The target was a bacterial Rieske domain-containing protein.

Target sequence: MIERSEALRSKPVGKAAGESTVRIDLGTPSEVRARLPFCINFAGNTWRLCAVDDELVVHDAVCPHALGPLVDEPTEAEQPGQVECPWHGFRFDVRTGRSSDGRRLRLRTPPRLVEDTASGTLTLVMR

Starting nanobody, numbered sequentially along its chain: DVQLQASGGGSVQAGGSLRLSCVASQNILSFNNIGWYRQVPGSQRERVALIADDDAMYAGSVEGRFTISRDNAKNSIYLQMNNLKPEDSAVYYCRAYKGKYYWGQGTQVTVSS

Predicted complex (target, then binder):
Amino acid sequence: MIERSEALRSKPVGKAAGESTVRIDLGTPSEVRARLPFCINFAGNTWRLCAVDDELVVHDAVCPHALGPLVDEPTEAEQPGQVECPWHGFRFDVRTGRSSDGRRLRLRTPPRLVEDTASGTLTLVMR
Amino acid sequence: DVQLQASGGGSVQAGGSLRLSCVASQNILSFNNIGWYRQVPGSQRERVALIADDDAMYAGSVEGRFTISRDNAKNSIYLQMNNLKPEDSAVYYCRAYKGKYYWGQGTQVTVSS
């Protein structure tokens, strides 16, 4: 789900000590969609962008089990929006971050994907 | 440089059993994972069973009926398929991961009603 920002952005208020907001501009929705799927290093982690039923999704690209890459989508006909770690075969739903195998593992909360209504570009935002 | 050879397919009546074998050209323990996939014509390959470390995972449609196992001394994995149903008919492939995916040749399983 894409969150839209207002034309005049509010600055974060009342943040805890040592907390900061970081952002990275990805380009227009057309430019981003033309690149999908892809990974980006941002805020000290690797994140993956993809489309699920035409919705842009951001998820953790690193498996919580042993830190293997979550860049492979299983090709068999199951639910859309799955990624599989090639190291141990663990699968996760990219929208919820939850294990699709009934395990207690889950992906880290991703940065928010926000569209700047003034510029029409997409931005990742992490607090 | 990884070769996988699957065998053991055949024809069987519903309710019957088959055992598939896959021999690897390398030590089974050198793979991050190894397992069985199947493909019905016109469909994508689907995962049936997978071993990673000492854990086995199964597709819901085969759980309780199929058992994956390995024999490290023979560099082999097996798929014991019991209570076979017509919908289990497919070409079965073994696949391993070691830096990239390696596929074996398929072996046909046909289950008649």

All structures and outcomes described here were computed, and none was measured in an experiment.

The first design made Leu50Glu in the binder's CDR2, where leucine only grazed the target's His88 and Gly89. It was predicted to rank below its parent, the starting nanobody, and was dropped. No reliable binding mode emerged, perhaps because a carboxylate was costly to bury there.

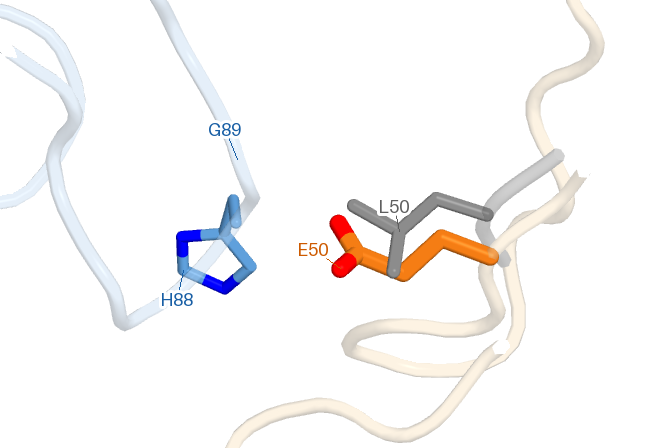
Leu50Glu near target His88 and Gly89, with the old side chain gray, the new one orange and target residues blue. The close-ups each come from a single predicted structure, whose polar contacts are dashed; the description keeps to bonds found in a majority of the models.

The next design combined Asn32Arg in CDR1 with Tyr97Arg in CDR3. Asn32 had rested against the target's Trp87, and Tyr97 against Pro86 and Trp87. The modelled binder held on more loosely than the parent. Its placement was uncertain, and neither arginine could be blamed individually.

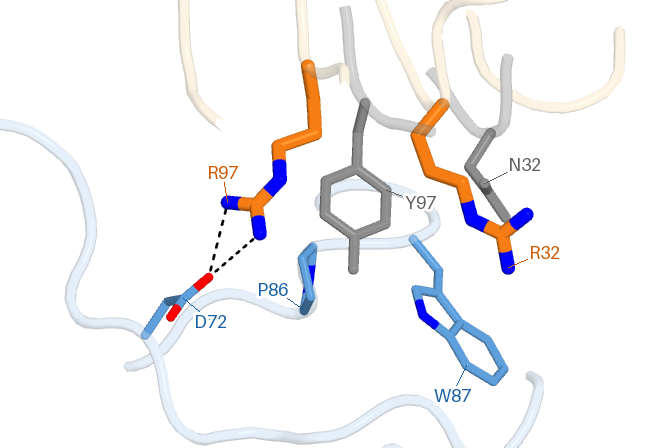
Tyr97Arg and Asn32Arg with target Asp72, Pro86 and Trp87.

Tyr97Phe removed only the hydroxyl from the ring lying against target Pro86 and Trp87. Predicted binding was about the same, and the parent was kept. Phenylalanine preserved both contacts, suggesting that the ring did the work.

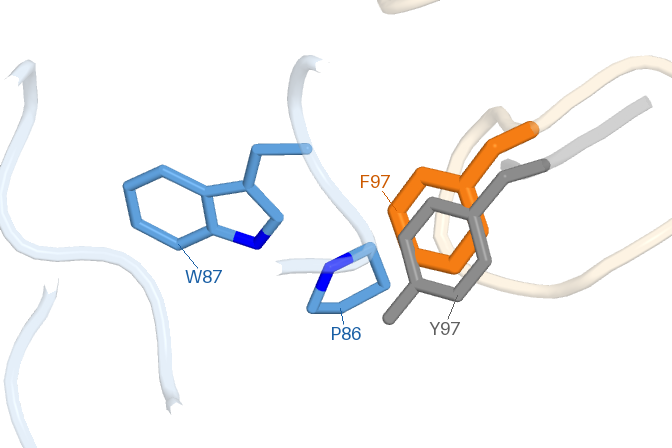
Tyr97Phe beside target Pro86 and Trp87.

Tyr97Lys and Tyr101Pro replaced two CDR3 tyrosines that both touched target Pro86, with Tyr97 also meeting Trp87 and Tyr101 hydrogen-bonding to Asp72. The computed strength of binding shrank sharply. The model found no convincing complex. Both rings were gone and proline may have distorted the loop, but these effects could not be separated.

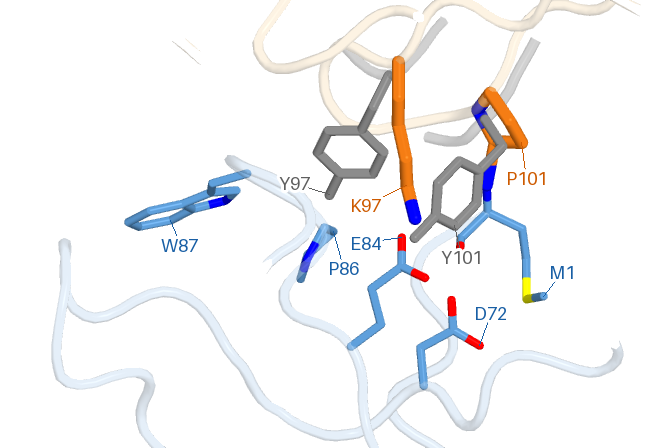
Tyr97Lys and Tyr101Pro with target Asp72, Glu84, Pro86 and Trp87.

Asn33Ser shortened a CDR1 side chain that hydrogen-bonded to the backbone of target Pro86. This design was predicted to rank above the parent and replaced it. Serine bonded to the backbones of both Pro86 and Trp87 and nestled against Trp87, probably because its small size allowed a closer approach. The binder shifted, gaining framework hydrogen bonds from Tyr37 to target Glu84 and from Gln44 to target Arg91, while losing contacts with target Glu76 and Asn32's contact with Trp87.

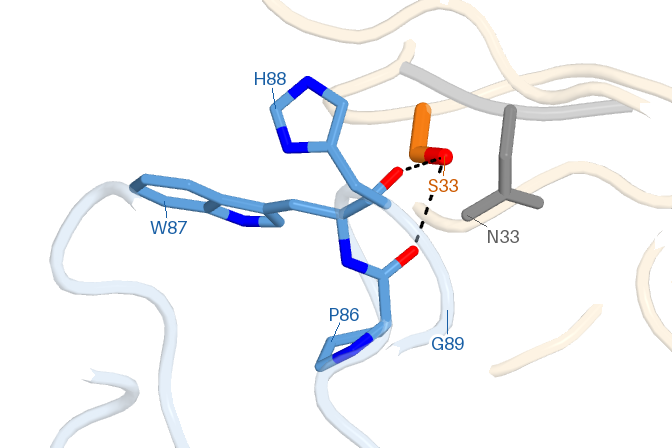
Asn33Ser against the target's Pro86 to Gly89 stretch.

Met57Gln changed a CDR2 residue that now lay against target His65, His88 and Phe90. The modelled grip was looser than the parent's, so methionine stayed. Glutamine hydrogen-bonded to target Arg103 and the His88 backbone, but the binder moved, losing the bonds from Ser33 to Trp87 and from Tyr37 to Glu84. This aromatic patch seemed to suit a nonpolar side chain better.

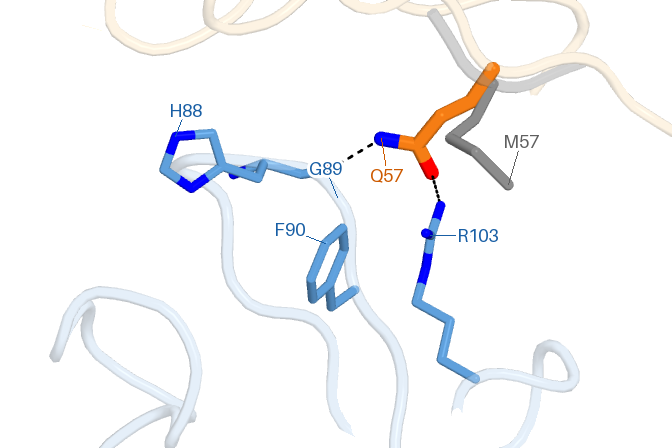
Met57Gln near target His88, Phe90 and Arg103, with the old binder overlaid on the new pose.

Ser33Ile replaced the serine bonded to the backbone of target Pro86 and Trp87. The prediction was for much weaker binding. The binder could not be placed reliably, plausibly because isoleucine added branched bulk and offered no side-chain hydrogen bond.

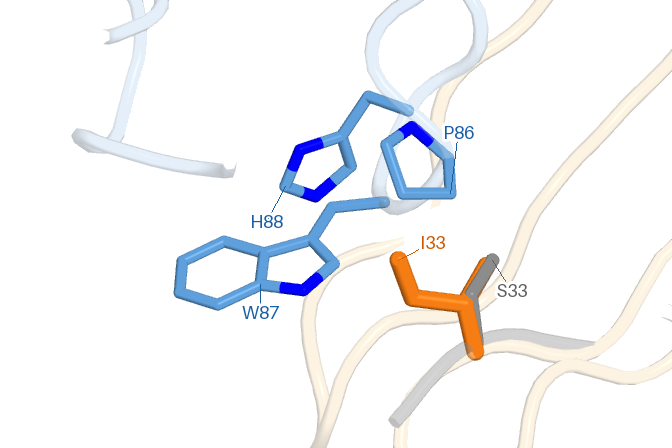
Ser33Ile overlaid on the parent's pose, near target Pro86, Trp87 and His88.

Tyr97Asp put a short acid in place of the ring that, in this parent, contacted target Pro86. Computed binding strength fell steeply. No dependable pose remained, and aspartate was probably too small and polar to cover the proline.

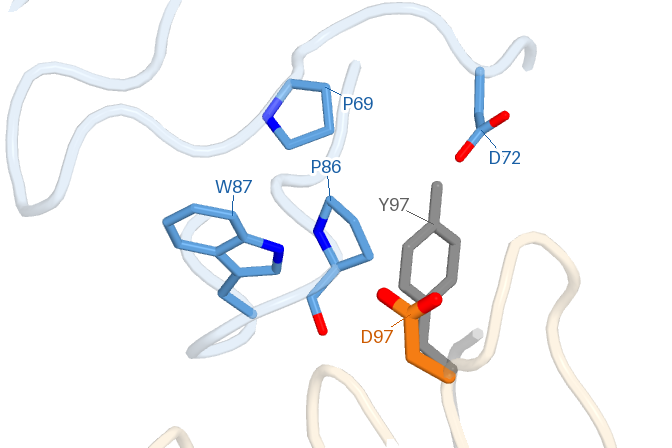
Tyr97Asp overlaid on the parent's pose, near target Asp72, Pro86 and Trp87.

Tyr58Val in CDR2 was paired with Tyr101Glu in CDR3. Tyr58 had hydrogen-bonded through its backbone to target Arg103, and Tyr101 had leaned on Asp72 and Pro86. The design was predicted to rank far below the parent. Its pose was unresolved. Repulsion between the new glutamate and target Asp72 was one possible cause, though neither substitution was tested alone.

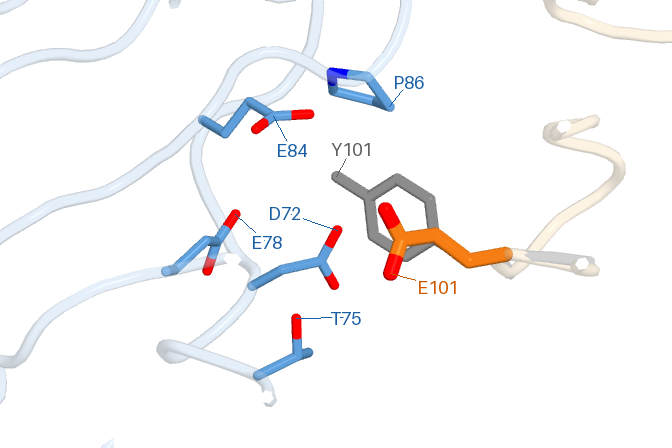
Tyr101Glu overlaid on the parent's pose, near target Asp72, Glu84 and Pro86.

Ala52Ser and Asp55Glu both lay in CDR2. Each old residue had bonded through its backbone to target His88, and Ala52 also touched the Trp87 and His88 pair. The modelled binder held on more tightly and became the parent, carrying both substitutions along with Ser33. The contacts were unchanged, so they neither explained the gain nor showed which substitution supplied it.

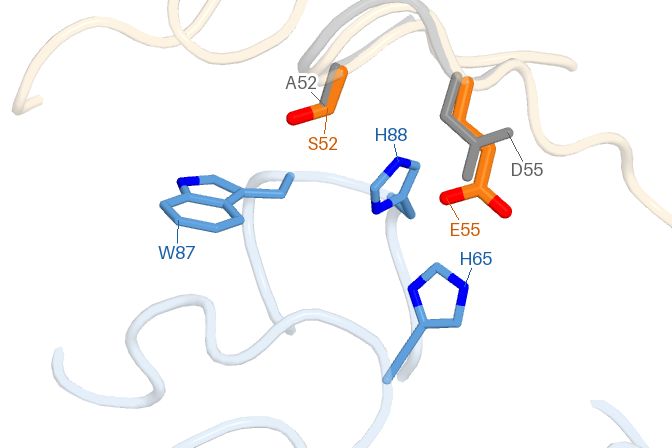
Ala52Ser and Asp55Glu with target His65, Trp87 and His88.

Tyr97Lys was then made alone, replacing the ring against target Pro86. Binding was predicted to be much weaker. No credible complex formed in the model, suggesting that a flexible, charged chain could not stand in for a flat aromatic surface.

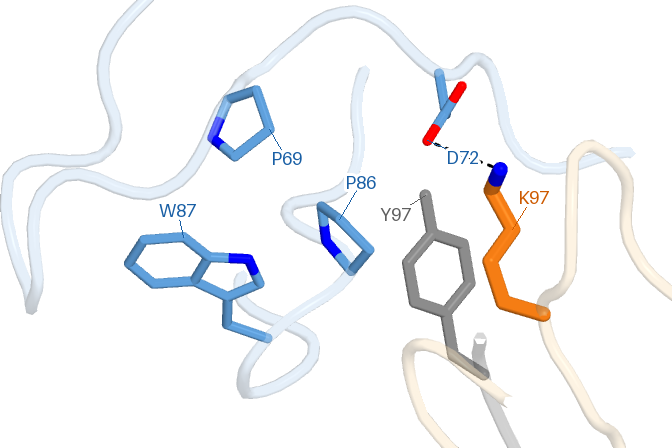
Tyr97Lys near target Asp72, Pro86 and Trp87.

Leu50Met changed a CDR2 residue that by now sat against target His88. The computed strength of binding persisted, and leucine was retained. Methionine kept the contact, and the binder's Glu55 gained a hydrogen bond to target His65 without evident benefit. Taken with Leu50Glu, this suggested that nonpolar character mattered more here than exact shape.

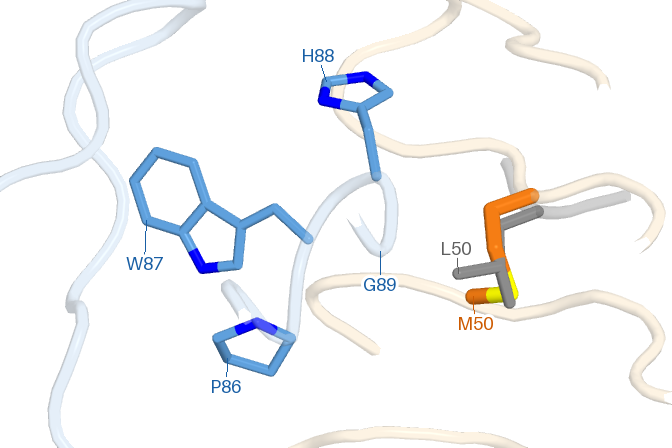
Leu50Met beside the target's Pro86 to Gly89 stretch.

Asn32Lys lengthened a CDR1 residue that only brushed target Trp87. The design was predicted to rank above the parent and took its place. Lysine lay against Trp87, the binder's Tyr97 regained contact with that residue, and Glu55 bonded to target His65, although Tyr37 lost some packing with target Glu84. Lysine's long aliphatic chain and terminal charge can both favor an indole ring, which may account for the gain.

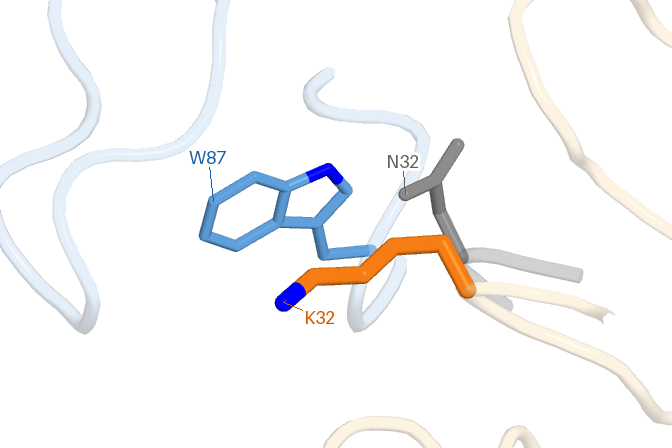
Asn32Lys beside target Trp87.

Ser52Ile in CDR2 came with Arg95Thr in CDR3. Ser52 had fitted against target Trp87 and His88, bonding to His88 through its backbone, and Arg95 had bonded to the Pro86 backbone. The modelled hold was far looser than the parent's. No trustworthy pose was found. Crowding by isoleucine, threonine's shorter reach, or both could have been responsible.

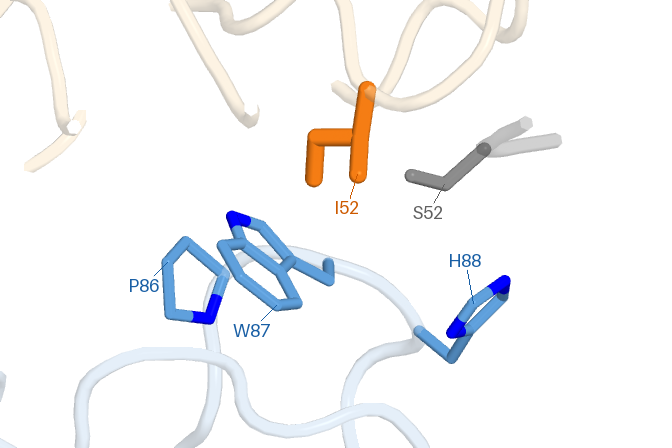
Ser52Ile near target Pro86, Trp87 and His88.

Ser33Arg and Glu55Ile replaced a CDR1 serine bonded to the target's Pro86 and Trp87 backbone and a CDR2 glutamate engaging His65 and His88. Much weaker binding was predicted. The binder's position was again uncertain. Arginine may have been too large for the serine's site, and isoleucine lacked a polar group for His65, but their shares were unknown.

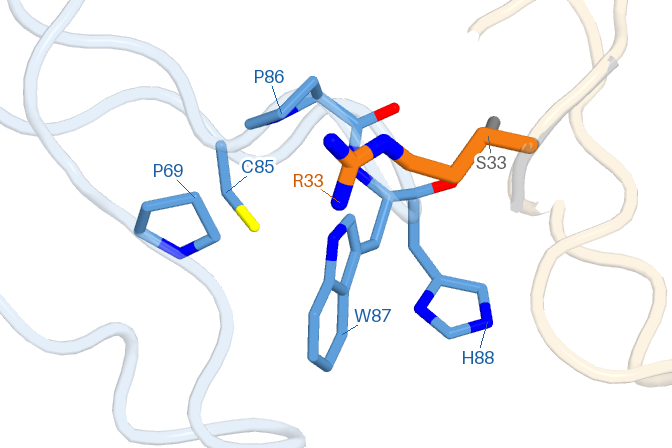
Ser33Arg overlaid on the parent's pose, near target Pro86, Trp87 and His88.

Tyr97Arg, made alone, replaced the ring touching target Pro86 and Trp87. Computed binding strength dropped greatly, and the parent was kept. As with lysine and aspartate, no firm pose emerged, consistent with a need for an aromatic ring. This substitution could also have accounted for the earlier loss when it was paired with Asn32Arg.

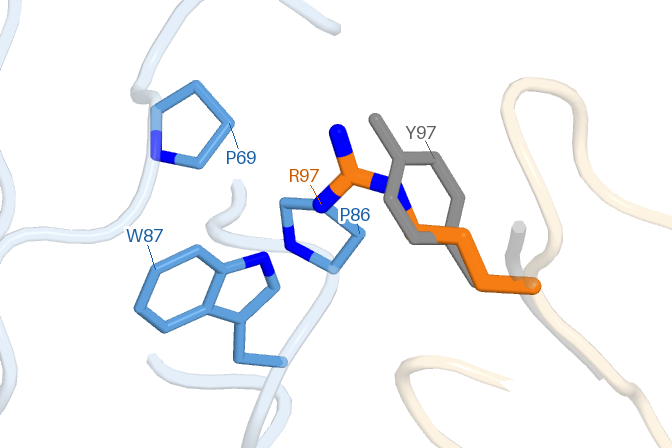
Tyr97Arg overlaid on the parent's pose, near target Pro69, Pro86 and Trp87.

The best design carried Asn32Lys, Asn33Ser, Ala52Ser and Asp55Glu. It was predicted to bind far better than the starting nanobody, with a confidently modelled interface.

Final sequence: DVQLQASGGGSVQAGGSLRLSCVASQNILSFKSIGWYRQVPGSQRERVALISDDEAMYAGSVEGRFTISRDNAKNSIYLQMNNLKPEDSAVYYCRAYKGKYYWGQGTQVTVSS

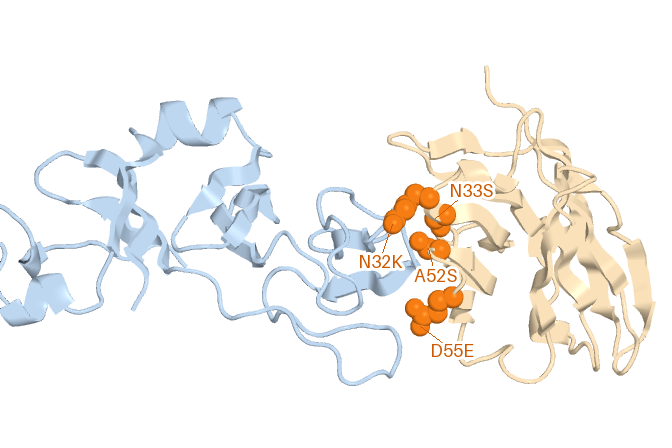
The final complex, with the target pale blue, the binder pale orange and the side chains that differ from the start shown as orange spheres.

Overall, the predictions favored a close fit around the target's Pro86, Trp87 and His88 loop. On the binder, that meant a small hydrogen-bonding serine at 33, an aromatic ring at 97, lysine at 32 against Trp87, and nonpolar side chains at 50 and 57 against His88 and, for 57, Phe90. Ser52 and Glu55 were favored as a pair. Arg95 and Tyr101, which reached Pro86 and, for Tyr101, Asp72, appeared worth keeping, though they were changed only in combinations. The framework added polar contacts that were never varied, including salt bridges from Glu46 to target Arg91 and from Arg47 to target Asp101. The predictions argued against charge at 97, bulk at 33, an acid at 50, and trading the packing of Met57 for glutamine's hydrogen bonds.